The surface this nanobody covered was a patch of strands and neighbouring loops on an SH3b domain-containing protein from Desulfuromonadia, with leucines and a methionine exposed beside a serine and an arginine. The structures and binding effects below may look plausible, but all were computed and none was measured.

Target sequence (possibly one domain of the protein): MWFLRTGVLLWLLSTVAIGTVSAAPPPARPETGKGVLLVKNSLAHDNAGGGSFVVIYREPGIGRIGELRVASLPALAGVVKTPPGVLALAVTATKGEWLRVHYDDAGRSGWLEPRRTWTYLTWEEYLRGKTARLLRGLRKEFYLARSGPDGSAPELPPLTPERSMRILDVDGDRARVLVDLSVMAWLRWRDPDGRLLITVE

Starting nanobody, numbered sequentially like the target: QVQLQESGGGLVQAGGSLRLSCAASGTINDNTLDGWYRQAPGKQREWVAGILGDWLPLYADFVKGRFTISRDNAKNTVFLQMNSLKPEDTAVYYCNRHLVTVYGSSSPWGKGTQVTVSS

A model of the two together, with the target as the first chain:
């Protein structure tokens, strides 16, 4: 609900006359962290909404910050598509079974203990096999793909957001992809600041 | 020159299974993408599944879970095991060998093999 209002307001404010812009800047591209937590926000196992909340700690199990609605956590919505009732959260760190996530729009982080029905995957695990596209409006350098994994490998023609690619492997910030099921290429899937350059379907 | 021959199609009831075969010639290497495509009457040919290099299978979203691609490298033969077939799977199925390099090429399209799924 909060995101829908914010998104609508940002869109509407983009029509405001030049010189009086008070609209918030567009949201920064999501930070990726180490992996993705897939959270079921389902009512199927609902004990008075028990599946809708999670306790956030300053450290694993220590320094309780609060109990928050899972749906209020900053999700990768709009760039990582998930089935209905599933939220994708970026995980910035792990310690045992504990996962660190962002818990507000100010970028503050805290630790949660995931429920048994939730799934954590590293980005390498999550992205393998996924269909992806580069985002629109990136700097020209991020549309550069190469014919090999080495930074000195020959360049390919620049990609466009309309080109579909299948992710074959991920190594750090780079991915090996199959563009249009025809050309193997290497490119960045996240920028040097760890923010997504792709949508994931 | 790479030459491909499809076989194994037929008429089957919904829920049934078929195993398609693609006899190929030529070299298999890390850049070889062997694929299955299908074309229903009046529709564009669409990719179904592929196997890249030695063992990496890839599937179109609409058939994942029902079909399995495999390859016998010694016999240079690609297979598509199709289970839980639906009437909408009715099409002519083609195999194709493509090199996934910048200047790579694809094999010519063959006659294909007809798969018909009755309800």
């Amino acid at each position: 609900m909060w995101f829908l209002r914010t998104g609508v307001l940002l869109w509407l404010l983009s029509t405001v006359a030049i010189g009086t812009v008070s609209a918030a800047p567009p949201p920064a591209r999501p930070e990726t962290g180490k992996g993705v937590l897939l959270v079921k926000n389902s009512l199927a196992h609902d004990n008075a909404g028990g599946g809708s909340f999670v306790v956030i700690y300053r450290e694993p199990g220590i320094g309780r910050i609060g109990e928050l609605r899972v749906a209020s956590l900053p999700a990768l919505a709009g760039v990582v598509k998930t089935p209905p009732g599933v939220l994708a959260l970026a995980v910035t760190a792990t310690k045992g079974e504990w996962l660190r996530v962002h818990y507000d729009d100010a970028g503050r982080s805290g630790w949660l203990e995931p429920r048994r029905t939730w799934t954590y995957l590293t980005w390498e695990e999550y992205l393998r096999g996924k269909t992806a596209r580069l985002l629109r409006g990136l700097r020209k350098e991020f549309y550069l793909a190469r014919s090999g994994p080495d930074g000195s490998a020959p360049e390919l023609p620049p990609l466009t957001p309309e080109r579909s690619m299948r992710i074959l492997d991920v190594d750090g910030d780079r991915a090996r992809v199959l563009v249009d099921l025809s050309v193997m290429a290497w490119l960045r899937w996240r920028d040097p600041d760890g923010r997504l350059l792709i949508t994931v379907e | 020159q790479v030459q491909l021959q499809e076989s194994g199609g037929g008429l089957v009831q919904a829920g049934g299974s078929l195993r398609l075969s693609c006899a190929a010639s030529g070299t298999i290497n890390d850049n070889t993408l062997d694929g299955w495509y299908r074309q229903a009457p009046g529709k564009q040919r669409e990719w179904v599944a592929g196997i890249l290099g030695d063992w990496l299978p890839l599937y179109a979203d609409f058939v994942k879970g029902r079909f399995t691609i495999s390859r016998d490298n010694a016999k240079n033969t690609v297979f598509l095991q199709m289970n839980s077939l639906k009437p909408e799977d009715t099409a002519v199925y083609y195999c194709n060998r493509h090199l996934v390099t910048v200047y790579g090429s694809s094999s010519p399209w063959g006659k294909g093999t007809q798969v018909t799924v009755s309800s």

In the starting model, the binder's CDR2 laid Leu52, Leu56 and Leu58 against the target's Leu168, with Leu52 also reaching the target's Met184. The target's Arg166 made a hydrogen bond to the backbone of CDR2 Tyr59 and a salt bridge to framework Asp61, while framework Trp47 rested on the target's Leu181. CDR3 supplied the rest through His98, Val100 and Val102. Every swap was on the binder, and each variant was compared with its parent, the best design up to that point.

Carrying Asp34 to Glu, Pro57 to Glu and Val100 to Leu, the binder formed a predicted interaction far weaker than the parent's. No reliable pose emerged. Asp34 in CDR1 and Pro57 in CDR2 had made no stable contact, whereas Val100 had nestled against the target's Leu178, Ser182 and Met184 and shared a backbone hydrogen bond with Met184. A longer leucine may have crowded that spot, although the two new glutamates could also have been responsible.

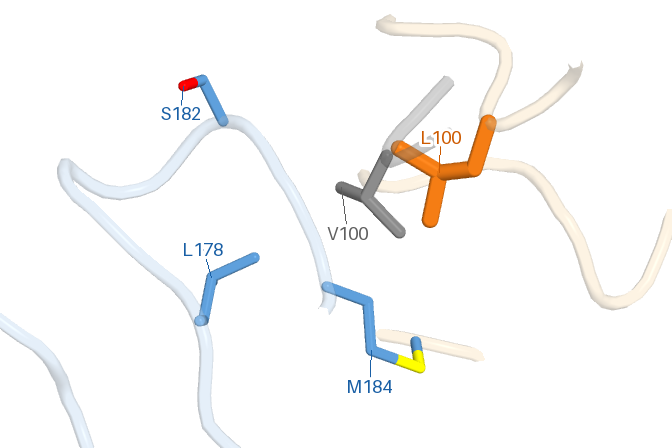
Val100 to Leu, with the variant overlaid on the parent's pose near the target's Leu178, Ser182 and Met184; old side chains are gray, new ones orange and target residues blue. Each close-up shows one of several predicted models, with close polar atoms joined by dashes; the discussion ignores those that don't recur across predictions.

Put simply, Pro57 to Lys, His98 to Leu and Val102 to Pro made the binder stick less tightly in the prediction. Its placement was uncertain. His98 had touched the target's Ser182 and hydrogen-bonded to its backbone, and Val102 had leaned on the target's Leu156. Leucine cannot make that side-chain bond, and proline restricts a loop and removes a backbone NH, so there was more than one possible cause.

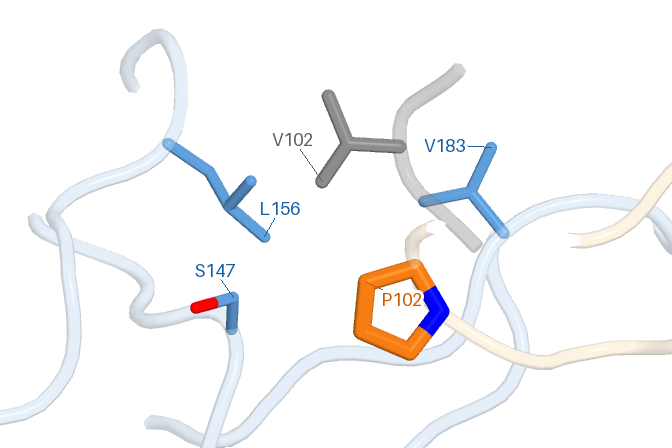
Val102 to Pro beside the target's Ser147, Leu156 and Val183.

The predicted affinity conferred by Val102 to Trp roughly equalled the parent's. The tryptophan kept the contact with the target's Leu156 and extended to its Pro157. This CDR3 position evidently had room for a large ring, but the extra reach brought no clear benefit and the swap was not kept.

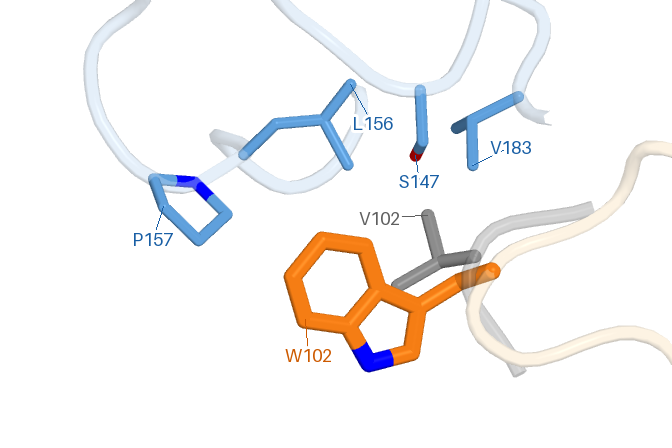
Val102 to Trp among the target's Ser147, Leu156, Pro157 and Val183.

What Tyr59 to Arg, Leu99 to Met and Val102 to Ala did to predicted binding was weaken it. The variant had no dependable pose. Tyr59 had bonded to the target's Arg166 through its backbone, which arginine could also do, though it would bring like charges close together. Leu99 in CDR3 had only grazed the target's Ser182, and alanine at 102 offered less surface to the target's Leu156. The three effects could not be separated.

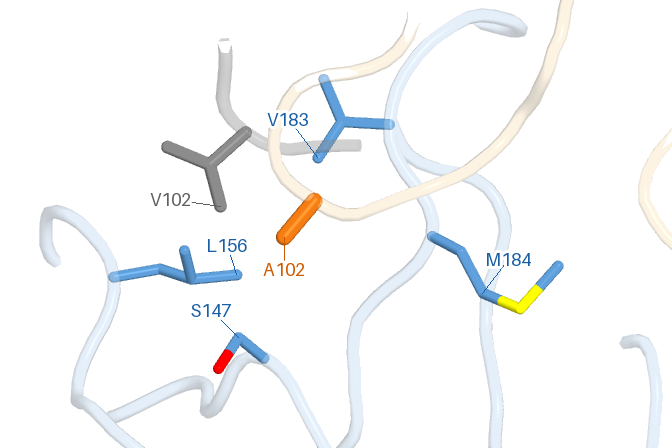
Val102 to Ala near the target's Ser147, Leu156, Val183 and Met184.

With Gly53 to Leu, His98 to Leu and Val102 to Ala, the binder formed a stronger modelled interaction than the parent did. This variant became the new parent. Gly53 in CDR2 had made no lasting contact, but leucine there settled on the target's Leu168. Leu98 still lay against the target's Ser182 without the histidine's hydrogen bond, and Ala102 only brushed the target's Ser147, Leu156 and Val183.

CDR2 also rearranged its contacts. Trp55 came to rest on the target's Arg128 and Leu168, and Leu56 on its Arg166. Meanwhile Leu52 left the target's Met184, Leu58 left its Leu168, and the Tyr59 hydrogen bond disappeared. New hydrophobic cover from Leu53 and Trp55 was an appealing explanation, especially as the other two swaps had each appeared in a weaker variant, but Leu53 was never tested alone.

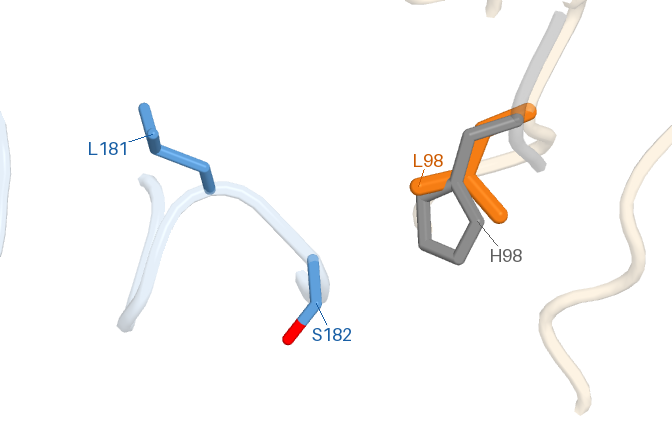
His98 to Leu next to the target's Leu181 and Ser182.

Leu56 to Ser, Leu58 to Tyr and Thr101 to Ser left the binder sticking much less tightly, according to the model. It could not be placed with confidence. Both CDR2 leucines had lain against the target's Arg166, whose side chain has a greasy stem beneath its charged tip, and Leu58 had also met the target's Leu181. Shrinking one and enlarging the other may have spoiled that fit. Thr101 in CDR3 had merely skimmed the target's Val183.

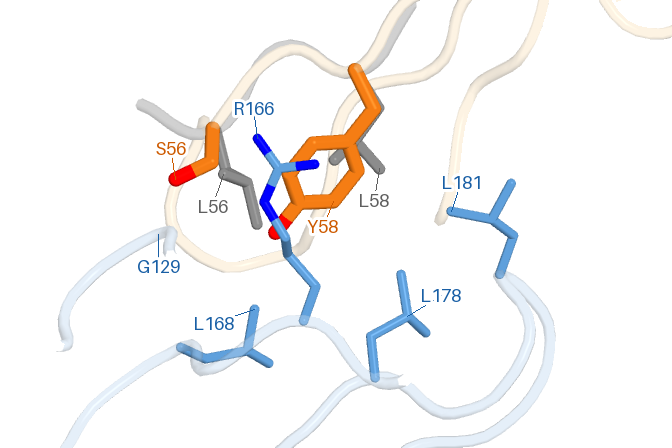
Leu58 to Tyr and Leu56 to Ser, overlaid on the parent's pose with the target's Gly129, Arg166, Leu168, Leu178 and Leu181.

The computed affinity with Leu33 to Phe, Leu98 to Ser and Val100 to Trp trailed the parent's by a wide margin. No convincing complex was found. Leu33 in CDR1 had lightly touched the target's Leu178 and Leu181, and Leu98 had covered its Ser182. Val100 had been surrounded by the target's Leu178, Ser182, Val183 and Met184, so tryptophan may have been too bulky there, though the other swaps could have contributed.

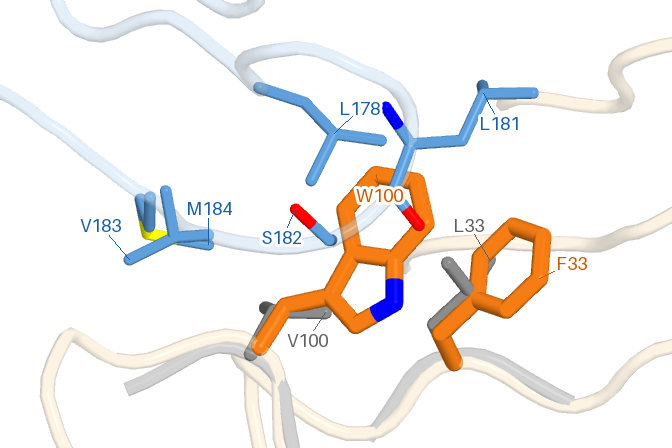
Val100 to Trp and Leu33 to Phe, superimposed on the parent's pose with the target's Leu178, Leu181, Ser182, Val183 and Met184.

The predicted effect of Leu52 to Ser, Leu56 to Phe and Val100 to Ile was to weaken binding greatly. The pose was again unresolved. Serine removed the hydrophobic side chain that had spanned the target's Leu168 and Leu178, and phenylalanine put a rigid ring where leucine had met the target's Arg166. Isoleucine adds just one carbon to valine, and in this company its own effect was unknown.

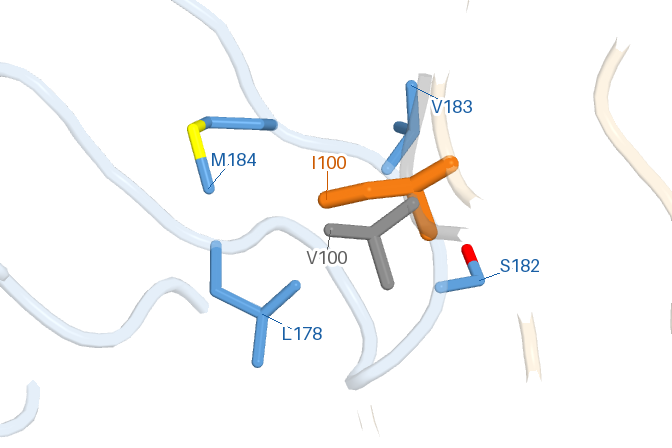
Val100 to Ile, laid onto the parent's pose by the target's Leu178, Ser182, Val183 and Met184.

Carrying Thr32 to Ile, Leu98 to His and Val100 to Leu, the binder was expected to interact far more weakly than the parent. The model gave no trustworthy pose. Thr32 in CDR1 had no regular partner on the target, and histidine at 98 restored the starting residue. Suspicion therefore fell on position 100, where every larger replacement had come with a steep drop, consistent with a tight space beside the target's Met184.

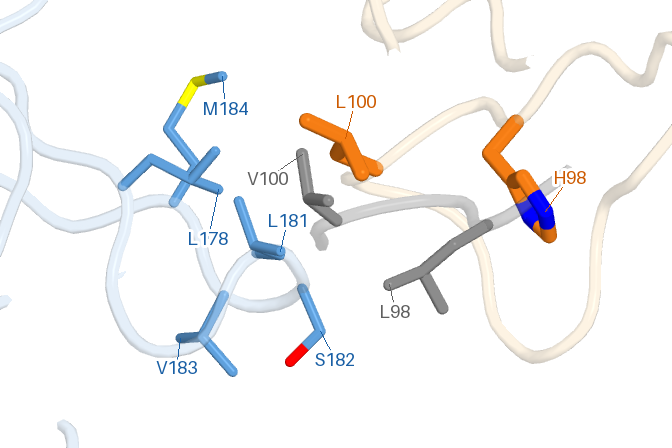
Val100 to Leu and Leu98 to His with the target's Leu178, Leu181, Ser182, Val183 and Met184.

Put simply, Pro57 to Lys made the binder stick more tightly in the model. The swap was carried forward. Proline had only glanced off the target's Arg166 and lysine made no persistent contact, so the contacts did not explain the gain. Freeing the CDR2 backbone or changing its charge might have helped. The same swap had been part of a weaker variant of the starting design, which showed how little a group result says about each member.

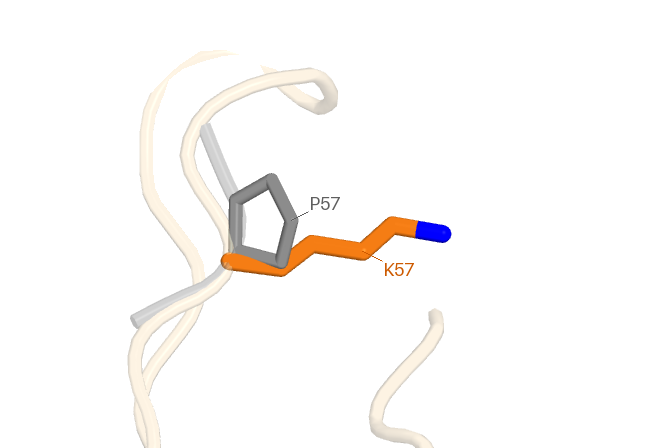
Pro57 to Lys, with no target residue near enough to be drawn.

The affinity predicted for Asn31 to Thr, Leu52 to Val and Leu98 to Pro fell far short of the parent's. No firm pose was obtained. Asn31 in CDR1 had just reached the target's Met184. Valine at 52 may have been too short to bridge the target's Leu168 and Leu178, and proline could have distorted the base of CDR3, where Leu98 had met the target's Ser182.

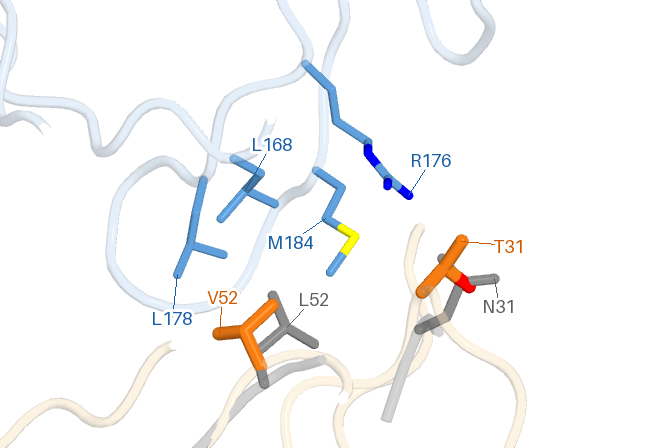
Leu52 to Val and Asn31 to Thr near the target's Leu168, Arg176, Leu178 and Met184.

What Leu52 to Ser, Leu58 to Gln and Leu98 to Arg did to modelled binding was weaken it sharply. The binder took a different pose. Ser52 faintly touched the target's Thr119, Gln58 hydrogen-bonded to the backbone of the target's Glu125, Tyr126 and Arg128, and Arg98 formed a salt bridge with that Glu125. These polar contacts apparently could not replace what the leucines had provided against the target's Leu168, Leu178, Arg166, Leu181 and Ser182.

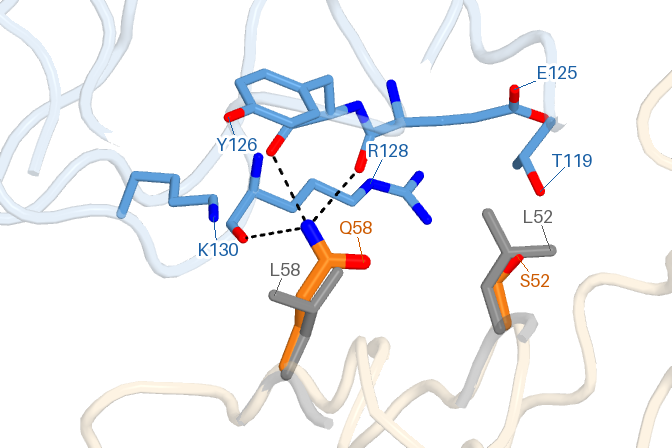
Leu58 to Gln and Leu52 to Ser, with the parent overlaid on the variant's pose by the target's Thr119, Glu125, Tyr126, Arg128 and Lys130.

With Leu99 to Thr, Ser105 to Ala and Ser107 to Gly, the binder's computed interaction was stronger than the parent's. It became the parent in turn. None of these CDR3 positions had held a steady contact in the parent, and 99 and 107 still did not. Ala105, however, sat against the target's Ser182 and made a backbone-to-backbone hydrogen bond with it. Thr101 gained the same kind of bond with the target's Met184, and Ala102 settled onto its Ser147 and Leu156.

In exchange, Leu52 and Val100 lost the target's Leu178, and Leu98 lost its Ser182. The loop seemed to have reseated itself to pair better with the backbone of the target's strand, a change that any of the three swaps might have enabled.

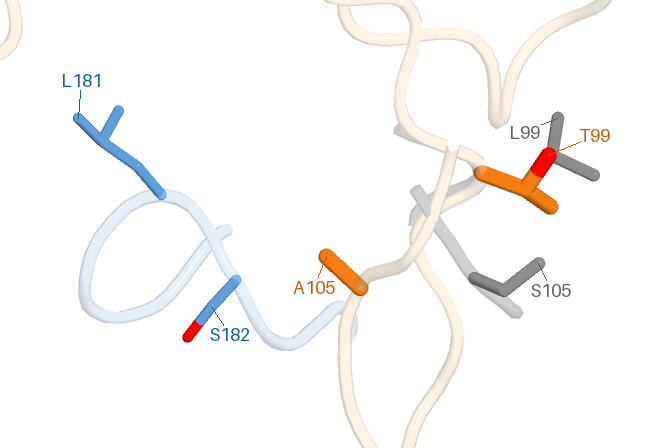
Ser105 to Ala and Leu99 to Thr, with the parent laid onto the variant's pose beside the target's Leu181 and Ser182.

Asp30 to Thr, Leu52 to Val and Tyr103 to Phe were predicted to make the binder stick far less tightly. Position 30 in CDR1 lost its slight contact with the target's Arg176 and Met184, along with a negative charge that may have suited the arginine. Val52 still touched the target's Leu168. Phe103 in CDR3 kept the tyrosine's contact with the target's Ser147 but not with its Leu156. These modest changes did not fully account for so large a drop.

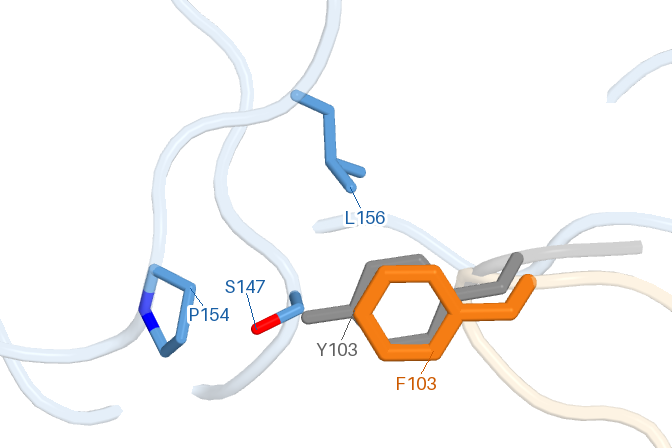
Tyr103 to Phe beside the target's Ser147, Pro154 and Leu156.

The expected affinity with Leu53 to Arg, Trp55 to Asp and Ala105 to Asn lagged far behind the parent's. Leu53 and Trp55 had both covered the target's Leu168, with Trp55 also lying on its Arg128 and Gly129, and neither charged replacement held a contact. Asn105 lost the backbone bond to the target's Ser182 and scarcely touched it.

The pose shifted too. The binder gained a salt bridge from Asp54 and a contact from Leu56, both with the target's Arg128, plus a backbone hydrogen bond between Asp30 and the target's Arg176. Leu33, Leu56 and Val100 came away from the target's Leu181, Arg166 and Ser182, respectively. Once more, new polar bonds seemed a poor trade for hydrophobic packing.

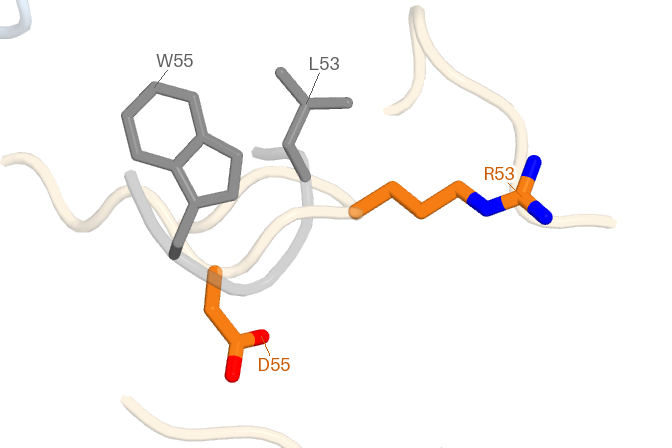
Trp55 to Asp and Leu53 to Arg, with the parent overlaid on the variant's pose and no target residue close enough to show.

What Leu33 to Ala did to predicted binding was weaken it severely. No credible pose remained. In this parent, Leu33 had sat against the target's Leu181, and a methyl group would be unlikely to reach as far. Because the swap came alone, the loss could be assigned to this position, whether through that contact or through support for the binder's own loops.

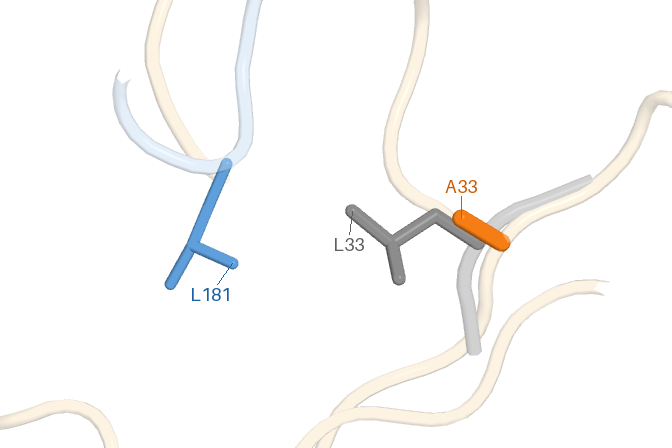
Leu33 to Ala, superimposed on the parent's pose next to the target's Leu181.

The best design overall carried Gly53 to Leu, Pro57 to Lys, His98 to Leu, Leu99 to Thr, Val102 to Ala, Ser105 to Ala and Ser107 to Gly. It was predicted to bind far better than the starting nanobody, with moderate confidence in its modelled interface.

Its sequence: QVQLQESGGGLVQAGGSLRLSCAASGTINDNTLDGWYRQAPGKQREWVAGILLDWLKLYADFVKGRFTISRDNAKNTVFLQMNSLKPEDTAVYYCNRLTVTAYGASGPWGKGTQVTVSS

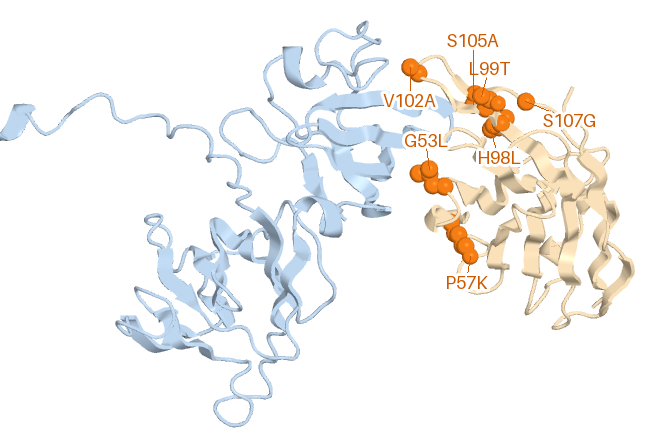
The whole final complex, with the target in pale blue, the binder in pale orange and side chains that differ from the start as orange spheres.

Against this target, the predictions favored hydrophobic cover from CDR1 and CDR2. The binder's Leu52, Leu53 and Trp55 surrounded the target's Leu168, its Leu56 and Leu58 lay against the target's Arg166, and its Leu33 and Trp47 met the target's Leu181. In CDR3 they favored compact residues that let the backbone pair with the target's strand: Val100 against the target's Ser182, Val183 and Met184, Thr101 and Ala102 bonded to Met184, and Ala105 bonded to Ser182. The binder's Asn31 also rested on that methionine, while Ala102 and Tyr103 covered the target's Ser147 and Leu156. Lysine was preferred to proline at binder position 57, despite holding no contact.

The predictions argued against cutting Leu33 down to alanine, enlarging Val100, shortening Leu52, or putting polar and charged side chains in place of the hydrophobic ones on CDR2, even where new salt bridges formed. Only the Leu33 warning rested on a single swap, and the others were inferred from variants with several changes at once.